Target, a DUF4248 domain-containing protein from Cytophagales (possibly a single domain of it): MKREITKTEETGNKPEIFVLKPYNHKQLADFYGVCWLTFQRWVKKHDEEIGKKNGHFYSIKQVLIIFKIFGMPKRFKVSLSEVEEMFKAA

Starting binder, a nanobody (VHH): EVQLVESGGGLVQPGRSLTLSCAASGFTISDYIVGWYRQAPGKQRELVAAIIFNNPLYADSVKGRFTISRDNAKNSIYLQMNSLRPEDTALYYCAAGDIRNPDLSYWGQGTQVTVSS

Predicted complex (target, then binder):
Amino acid sequence: MKREITKTEETGNKPEIFVLKPYNHKQLADFYGVCWLTFQRWVKKHDEEIGKKNGHFYSIKQVLIIFKIFGMPKRFKVSLSEVEEMFKAA
Amino acid sequence: EVQLVESGGGLVQPGRSLTLSCAASGFTISDYIVGWYRQAPGKQRELVAAIIFNNPLYADSVKGRFTISRDNAKNSIYLQMNSLRPEDTALYYCAAGDIRNPDLSYWGQGTQVTVSS
């Protein structure tokens, strides 16, 4: 298996705060530290749950499903403020 | 019918512990973002602990003292509160938000926790 090394930005010891918004395929692949084709393979295995993109972006609902299936990307920390915003946006 | 029922509140002395429980019915909590809010008299409701994608999160005021957990087999959520302080006195609410439809949130009726000498 080709090993996809998780890429951490220059601040790898300092986690980034998760921002709840639509993301495109490249952004999500980058968040997980995998190449485009590897992330496409992951998503294809769960196509029924995730659904089709709306244009170039996964909707907020699809992003949440992706994070549920694959876990939160390692470099992100979810703050309590972000969780509170999810409840309020609801 | 969706229902969240809190229990385990009470009057305790500072430094003691309590465990709050929240029993969910009508839905499966593993598909939800779950959390505990509290509201002290005259203050705004605040989120003190949550589980999102199997990651527990805590407000700074309770970090290291409170532990949130989830038992999917019992469809229940817990809050272990240790080293309680008078400022933890509040009405504590269990809450759940649907990941697939975040416009829908469910709340319990609350359970009172009073920390006093």
């Amino acid at each position: 298996m080709k090993r996809e090394i998780t890429k951490t930005e220059e601040t790898g010891n300092k986690p980034e705060i998760f921002v709840l918004k639509p993301y495109n395929h490249k952004q999500l692949a980058d968040f997980y530290g995998v190449c485009w084709l590897t992330f496409q393979r992951w998503v294809k295995k769960h196509d029924e749950e995730i659904g089709k993109k709306n244009g170039h972006f996964y909707s907020i609902k699809q992003v949440l499903i992706i994070f549920k299936i694959f876990g939160m990307p390692k470099r992100f920390k979810v703050s309590l403020s972000e969780v509170e915003e999810m409840f309020k946006a609801a | 019918e969706v229902q969240l029922v809190e229990s385990g509140g009470g009057l305790v002395q500072p430094g003691r512990s309590l465990t709050l429980s929240c029993a969910a019915s009508g839905f499966t909590i593993s598909d939800y973002i779950v959390g505990w809010y509290r509201q002290a008299p005259g203050k705004q409701r605040e989120l003190v602990a949550a589980i999102i994608f199997n990651n527990p999160l805590y407000a700074d005021s309770v970090k290291g003292r409170f532990t949130i957990s989830r038992d999917n087999a019992k469809n229940s959520i817990y809050l272990q509160m240790n080293s309680l302080r008078p400022e933890d006195t509040a009405l504590y609410y269990c809450a759940a938000g649907d990941i697939r439809n975040p416009d829908l949130s469910y709340w319990g009726q609350g359970t009172q926790v009073t920390v006093s000498s």

The site is largely hydrophobic, with helices supplying target Leu64, Phe67, Leu80, Val83, Met86 and Phe87, and loops adding Met72 and Val78. The binder covers it with its three variable loops (CDR1 to CDR3) and framework residues Tyr37 and Leu47, while its Asp31 forms a salt bridge with target Lys68. Numbering is sequential along each chain and follows no antibody scheme.

All structures and outcomes here are predictions, with no affinity measurements behind them. Each candidate carries mutations in the binder and is compared with its parent, the best design so far.

## Candidate 1: positions 55 and 100

With p.Asn55Arg in CDR2 and p.Arg100Tyr in CDR3, computed binding is essentially unchanged. Asn55 only grazes target Met72, whereas arginine rests on it and hydrogen-bonds to the backbone of target Pro73 and Phe76. Tyr100 exchanges a marginal contact with target Lys61 for packing on Ile65 and Lys68, plus a hydrogen bond to the latter. Binder Ile52, however, loses target Val78. The new contacts bring no net benefit, and the parent stays.

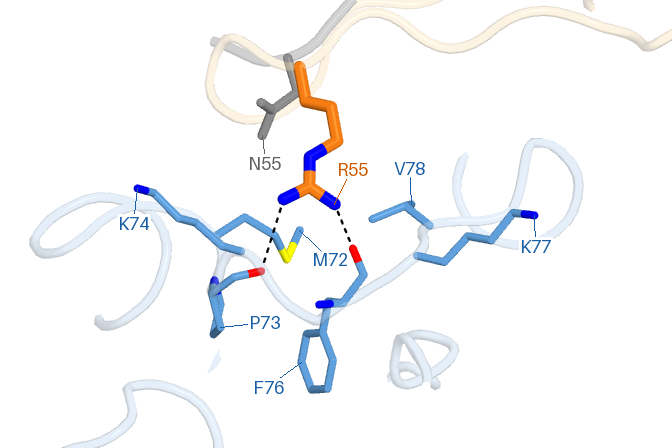
The p.Asn55Arg site, with the old side chain in gray, the new one in orange, and target residues including Met72, Pro73 and Phe76 in blue. Throughout, dashed lines are the polar contacts of just the one model drawn; the description keeps to bonds found in a majority of the models.

## Candidate 2: positions 53 and 104

Combining p.Phe53Tyr in CDR2 with p.Leu104Asn in CDR3 gives a candidate that is inferior by the score. The parent's Phe53 lies against target Leu64, Phe67, Lys68 and Met72, while its Leu104 has no consistent partner. A hydroxyl may be unwelcome in that mostly nonpolar patch, but the candidate cannot be placed reliably, and neither mutation is tested alone.

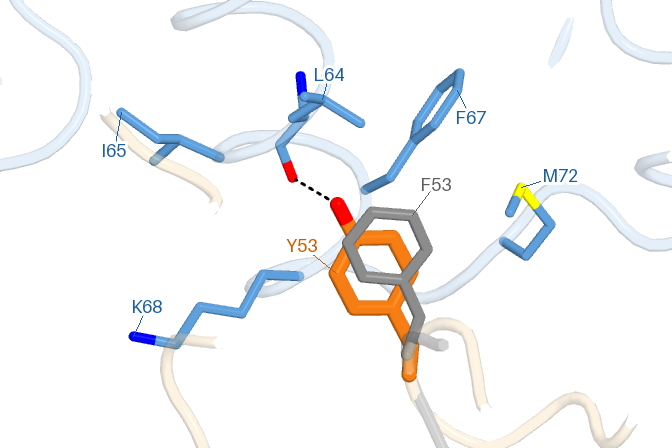
Mutation p.Phe53Tyr beside target Leu64, Phe67, Lys68 and Met72.

## Candidate 3: positions 34, 53 and 102

After p.Val34Thr, p.Phe53Gly and p.Pro102Leu, one in each CDR, computed binding goes down sharply. In the parent, Val34 makes no lasting target contact and Pro102 only brushes target Met86. Glycine removes the entire packing side chain at binder position 53, a plausible cause, although no dependable binding geometry emerges to confirm it.

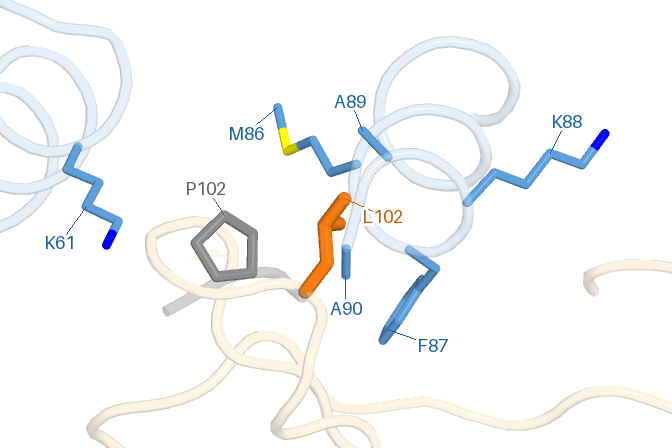
Mutation p.Pro102Leu, overlaid on the parent's pose, near target Lys61, Met86 and Phe87.

## Candidate 4: positions 55, 97 and 102

Here p.Asn55Arg joins two CDR3 mutations, p.Gly97Leu and p.Pro102Leu, and the modelled interface improves. All three original residues scarcely reach the target. Now Leu97 packs against target Met86 and Phe87, Leu102 meets target Lys61 and Leu64, and Arg55 repeats its contacts from candidate 1. On target Phe87, binder Trp107 gains a contact as Ile33 loses one.

The leucines probably help by covering exposed nonpolar surface, though the credit belongs to the set. This candidate becomes the parent.

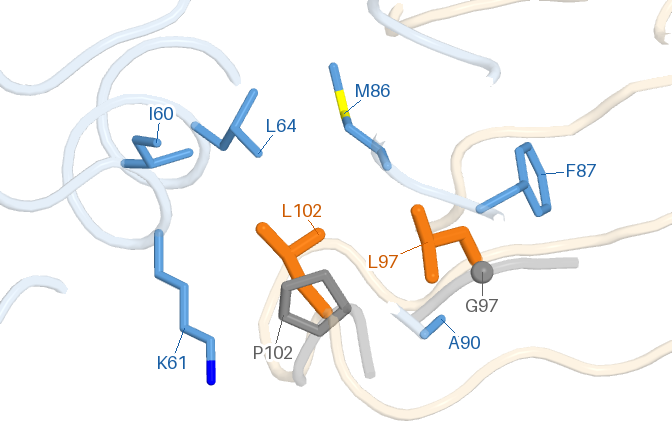
Mutations p.Pro102Leu and p.Gly97Leu with target Lys61, Leu64, Met86 and Phe87.

## Candidate 5: positions 55 and 97

The pair p.Arg55Pro and p.Leu97Phe is far inferior by the score, and the model finds no convincing placement. Proline cannot reproduce arginine's hydrogen bonds to the target backbone, and it may distort CDR2. Phenylalanine may be too bulky where leucine meets target Met86 and Phe87. Either could be responsible.

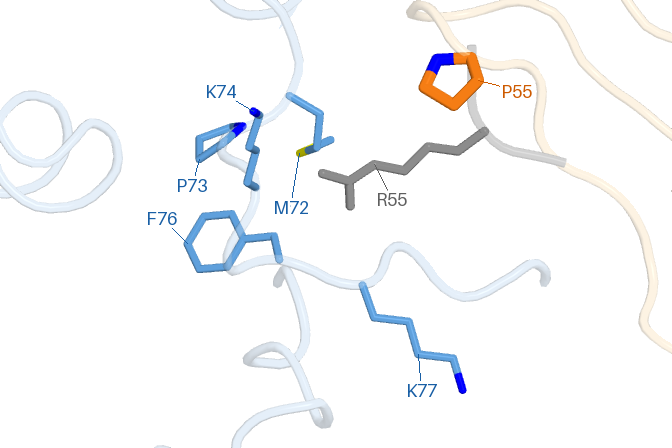
Mutation p.Arg55Pro next to target Met72, Pro73 and Phe76.

## Candidate 6: positions 97, 100 and 103

With p.Leu97Asp, p.Arg100Leu and p.Asp103Ser, all in CDR3, the modelled interface deteriorates. Asp97 keeps target Phe87 but loses Met86, and a charge on this nonpolar surface is probably costly. Leu100 packs on target Leu64 and Ile65, giving up the salt bridge that the parent's Arg100 makes with target Glu49. Binder position 103 remains peripheral. Binder Leu102 also loses target Leu64, and Trp107 loses target Phe87.

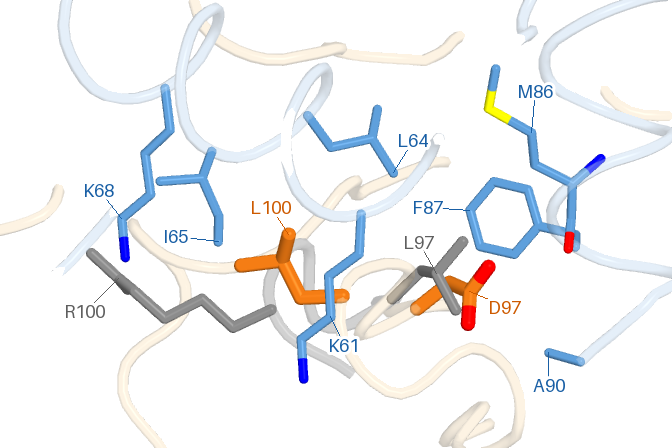
Mutations p.Arg100Leu and p.Leu97Asp among target Leu64, Ile65, Met86 and Phe87.

## Candidate 7: positions 59, 97 and 102

Introducing p.Ala59Val in CDR2 with p.Leu97Trp and p.Leu102Pro sends computed binding down. Trp97 retains target Met86 and Phe87 and adds a hydrogen bond to the Met86 backbone. Yet binder Ala95 and Trp107 leave target Phe87 as Ile33 returns to it, and proline forfeits the packing on target Lys61 and Leu64. Val59, like alanine, only skims target Leu80. The lost packing may outweigh the new bond.

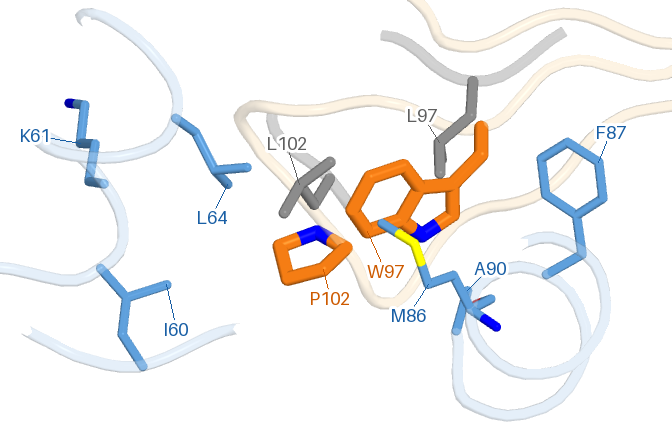
Mutations p.Leu97Trp and p.Leu102Pro facing target Lys61, Leu64, Met86 and Phe87.

## Candidate 8: position 30

The lone CDR1 mutation p.Ser30Thr leaves computed binding about level. Neither side chain engages the target consistently, so the added methyl group presumably has little to act on. It is not carried forward.

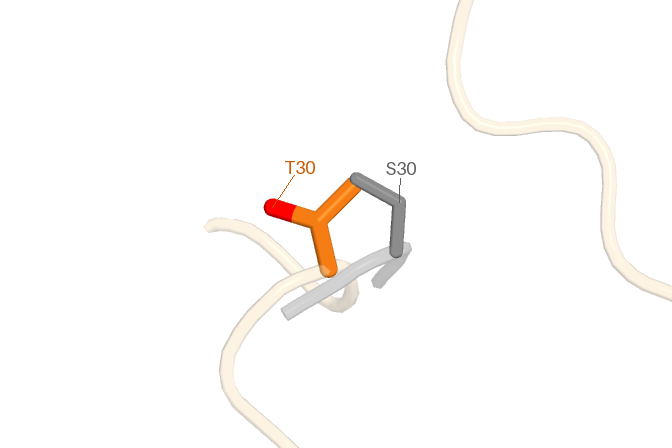
Mutation p.Ser30Thr, with no target residue near enough to draw.

## Candidate 9: positions 55, 97 and 105

A candidate bearing p.Arg55Asn, p.Leu97Ala and p.Ser105Lys is inferior by the score. In CDR3, Lys105 turns a faint contact into packing on target Phe87 and hydrogen bonds to the backbone of Phe87 and Ala89. Binder Ile33 also gains target Met86 and Phe87. Against this, Asn55 drops arginine's hydrogen bonds, Ala97 falls short of target Met86, and Trp107 leaves target Phe87. The gains apparently do not cover these losses.

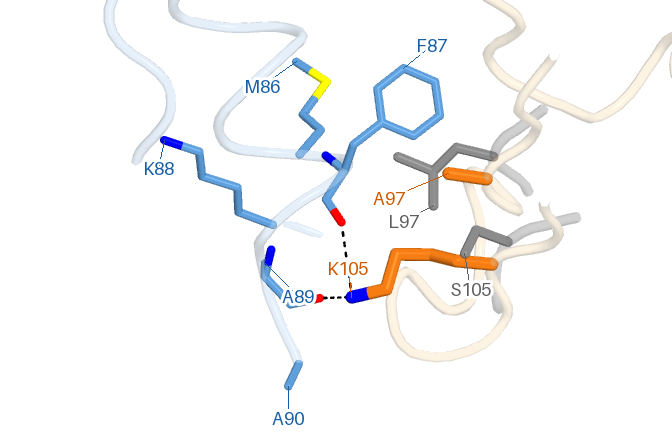
Mutations p.Ser105Lys and p.Leu97Ala near target Met86, Phe87 and Ala89.

## Candidate 10: positions 33, 100 and 103

Under p.Ile33Val in CDR1, p.Arg100Lys and p.Asp103Gln, the modelled interface deteriorates. Binder positions 33 and 103 make only glancing contacts before and after. The clearer change is that Lys100 loses arginine's packing and salt bridge with target Glu49 while staying close to target Lys68. This seemingly conservative exchange may keep a repulsion and discard the attraction that offsets it.

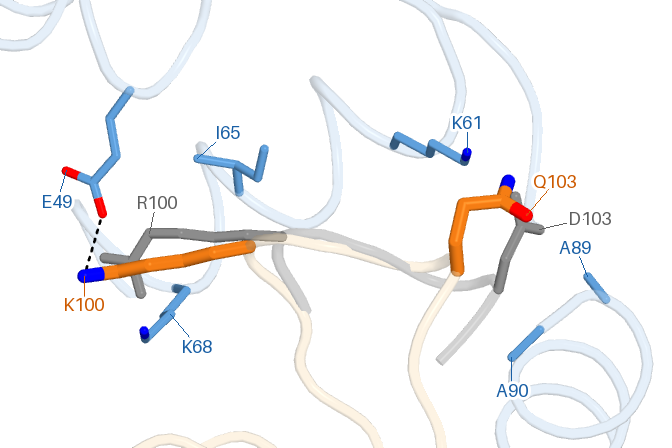
Mutations p.Arg100Lys and p.Asp103Gln with target Glu49, Lys68 and Ala90.

## Candidate 11: positions 55, 103 and 105

Together, p.Arg55Glu, p.Asp103Ser and p.Ser105Val roughly tie with the parent by the score. Glu55 disengages, Ser103 stays marginal, Arg100 loses its salt bridge, and binder Trp107 leaves target Phe87. In return, Val105 packs on target Phe87 and Ala90, and binder Ile33 regains that phenylalanine. The added nonpolar contact may compensate, but candidate 4 remains the parent.

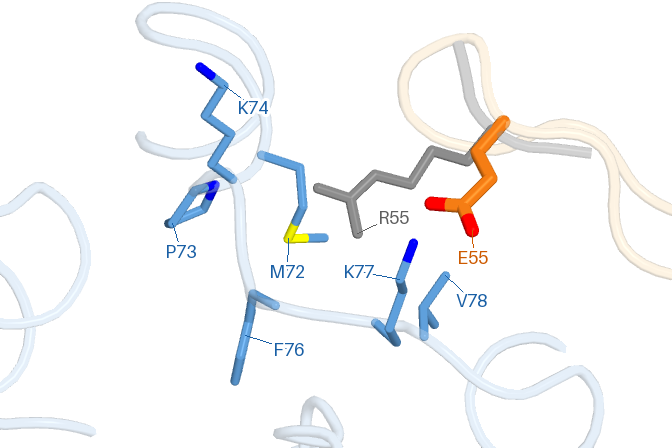
Mutation p.Arg55Glu alongside target Met72, Pro73, Phe76 and Lys77.

## Candidate 12: position 53

On its own, p.Phe53Val makes computed binding go up. Valine keeps target Phe67 and Met72 but gives up Leu64 and Lys68, while binder Ile33 gains target Met86. The benefit belongs to this one mutation, even though the new side chain touches less. Perhaps a compact residue lets the neighboring loops settle more comfortably. This candidate is the new parent.

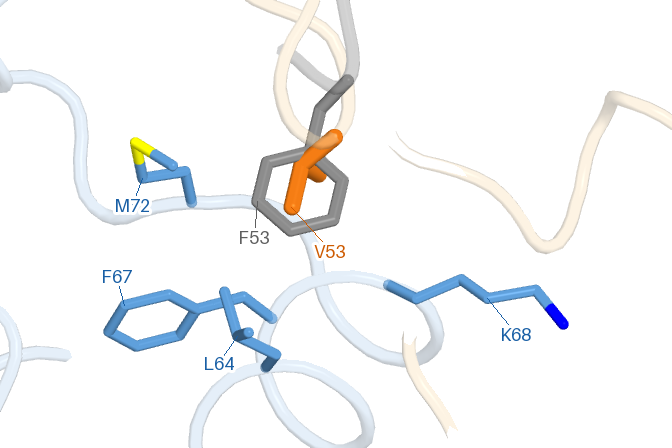
Mutation p.Phe53Val opposite target Leu64, Phe67, Lys68 and Met72.

## Candidate 13: positions 33, 53 and 99

The set p.Ile33Met, p.Val53Ile and p.Ile99Val proves inferior by the score. Met33 extends from target Met86 to Val83 and Phe87, Ile53 adds target Lys68, and Arg100 adds target Ile65. In CDR3, Val99 still meets target Leu64. These contacts do not explain the decline, although crowding at binder position 53 would agree with candidate 12.

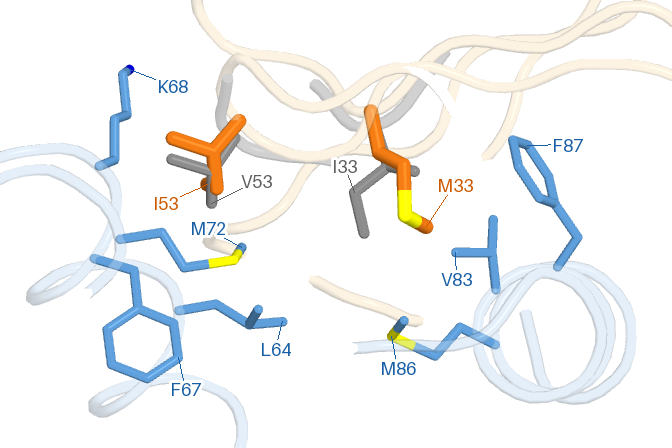
Mutations p.Val53Ile and p.Ile33Met with target Phe67, Lys68, Met72, Val83 and Met86.

## Candidate 14: positions 33, 95 and 99

When p.Ile33Val accompanies p.Ala95Ile and p.Ile99Leu in CDR3, computed binding goes down. Val33 shifts from target Met86 to Phe87, while positions 95 and 99 keep target Phe87 and Leu64, respectively. Binder Leu47 gains target Phe87, and Arg100 is no longer near target Lys68, but Ile52 loses target Val78 and Leu102 loses target Leu64. Since every exchange is nonpolar, altered shape is the likelier problem.

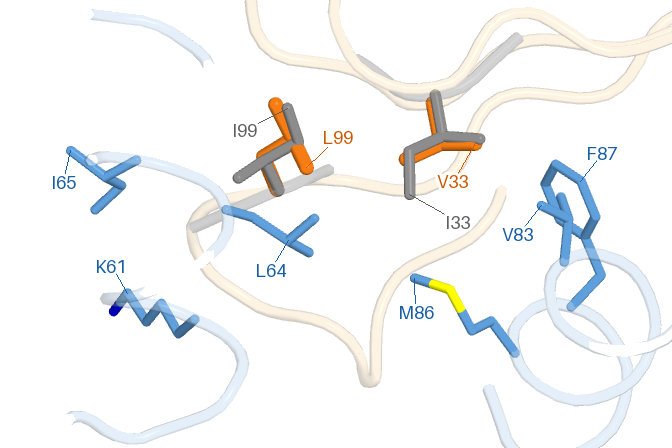
Mutations p.Ile33Val and p.Ile99Leu beside target Leu64, Met86 and Phe87.

## Candidate 15: position 57

With the single CDR2 mutation p.Leu57Trp, the modelled interface deteriorates severely. The parent's leucine sits against target Val78 and Leu80, whereas the tryptophan version has no trustworthy pose. The large, rigid indole probably does not fit there.

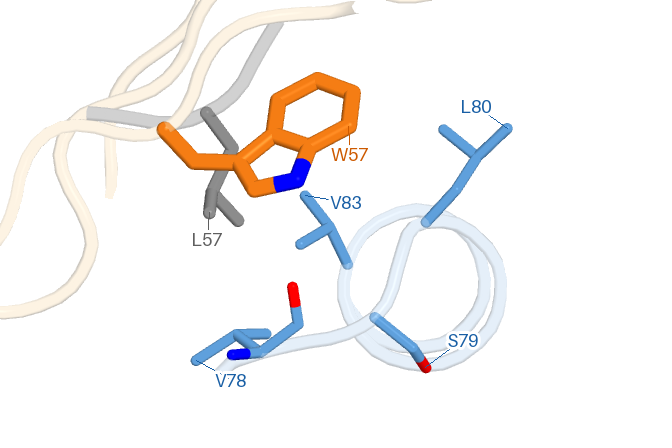
Mutation p.Leu57Trp near target Val78, Ser79, Leu80 and Val83.

## Candidate 16: positions 29, 55 and 103

Mutations p.Ile29Val, p.Arg55Gly and p.Asp103Ser yield a candidate inferior by the score. Position 29 in CDR1 has no stable target partner in either form, and position 103 stays at the fringe. Glycine surrenders the packing on target Met72 and the hydrogen bonds to Pro73 and Phe76. Glu55 loses these too in candidate 11 without a net penalty, so the lack of compensating contacts, or a more flexible loop, may matter here.

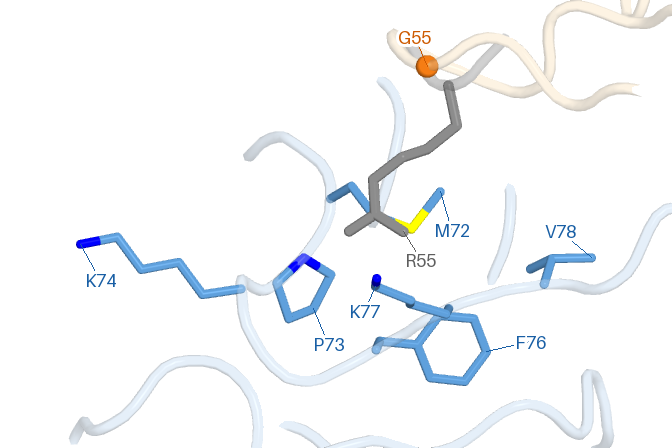
Mutation p.Arg55Gly next to target Met72, Pro73 and Phe76.

## Candidate 17: positions 55 and 100

Pairing p.Arg55Gln with p.Arg100Tyr gives a candidate that is superior by the score. Gln55 packs on target Met72 and Lys77 and hydrogen-bonds to the target backbone at Phe76 and Val78, where arginine uses Pro73 and Phe76. Tyr100 replaces the salt bridge to target Glu49 with a hydrogen bond, lies against target Glu49, Ile65 and Lys68, and bonds through its own backbone to target Lys61. Binder Asp31 gains packing on target Lys68, while Ile52 loses target Val78.

Removing a positive charge beside target Lys68 plausibly helps. However, Tyr100 brings no net gain in candidate 1, so its value may depend on the surrounding residues. Both mutations pass into the new parent.

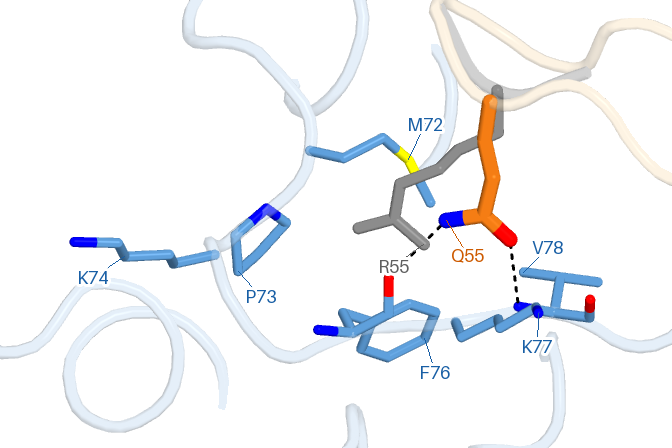
Mutation p.Arg55Gln alongside target Met72, Phe76, Lys77 and Val78.

## Candidate 18: positions 55, 57 and 103

After p.Gln55Arg, p.Leu57Met and p.Asp103Ser, computed binding goes down. Arg55 recovers its bond to target Pro73 but loses glutamine's contacts with target Lys77 and Val78. Met57 spreads beyond target Val78 and Leu80 to Ser79 and Val83, while binder Ile52 trades target Val83 for Met72. Ser103 remains marginal. The result fits a preference for Gln55, Leu57 or both, without separating them.

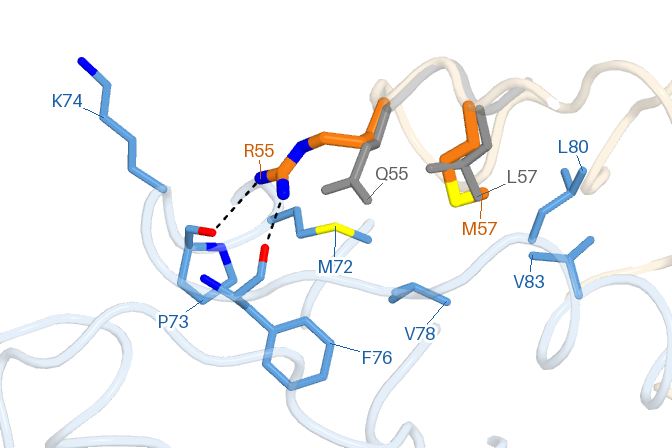
Mutations p.Gln55Arg and p.Leu57Met with target Met72, Phe76, Val78 and Leu80.

## The resulting design

Candidate 17 is the best overall: EVQLVESGGGLVQPGRSLTLSCAASGFTISDYIVGWYRQAPGKQRELVAAIIVNQPLYADSVKGRFTISRDNAKNSIYLQMNSLRPEDTALYYCAALDIYNLDLSYWGQGTQVTVSS

It carries p.Phe53Val, p.Asn55Gln, p.Gly97Leu, p.Arg100Tyr and p.Pro102Leu. It is far superior to the starting binder by the score, and its interface is predicted with moderate confidence.

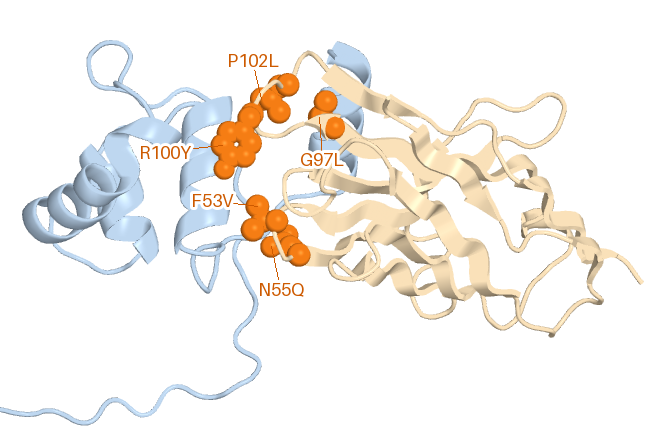
The whole final complex, with the target in pale blue, the binder in pale orange, and side chains that differ from the start as orange spheres.

## What the target wants

The predictions favor nonpolar coverage of the target's helices with carefully sized side chains. Binder Leu97 covers target Met86 and Phe87, supported by the binder's Ile33, Tyr37, Ala95 and Trp107. Binder Ile99 and Leu102 meet target Leu64, while Leu47, Ile52 and Leu57 cover the area around target Leu80 and Val83. At binder position 53, compact valine is preferred to phenylalanine against target Phe67 and Met72.

Around this core, the predictions favor a pair of neutral hydrogen-bonding residues: Gln55 along the target's loop backbone and Tyr100 by target Glu49 and Lys68. Binder Asp31 supplies an opposite charge for that lysine.

The clearest thing to avoid is tryptophan at binder position 57. Combined mutations also argue, less firmly, against glycine or tyrosine at 53, proline or glycine at 55, lysine at 100, proline at 102, and charged, tiny or aromatic residues at 97. Throughout, extra contacts alone are a poor guide to computed binding, and how well a side chain fits appears to matter more.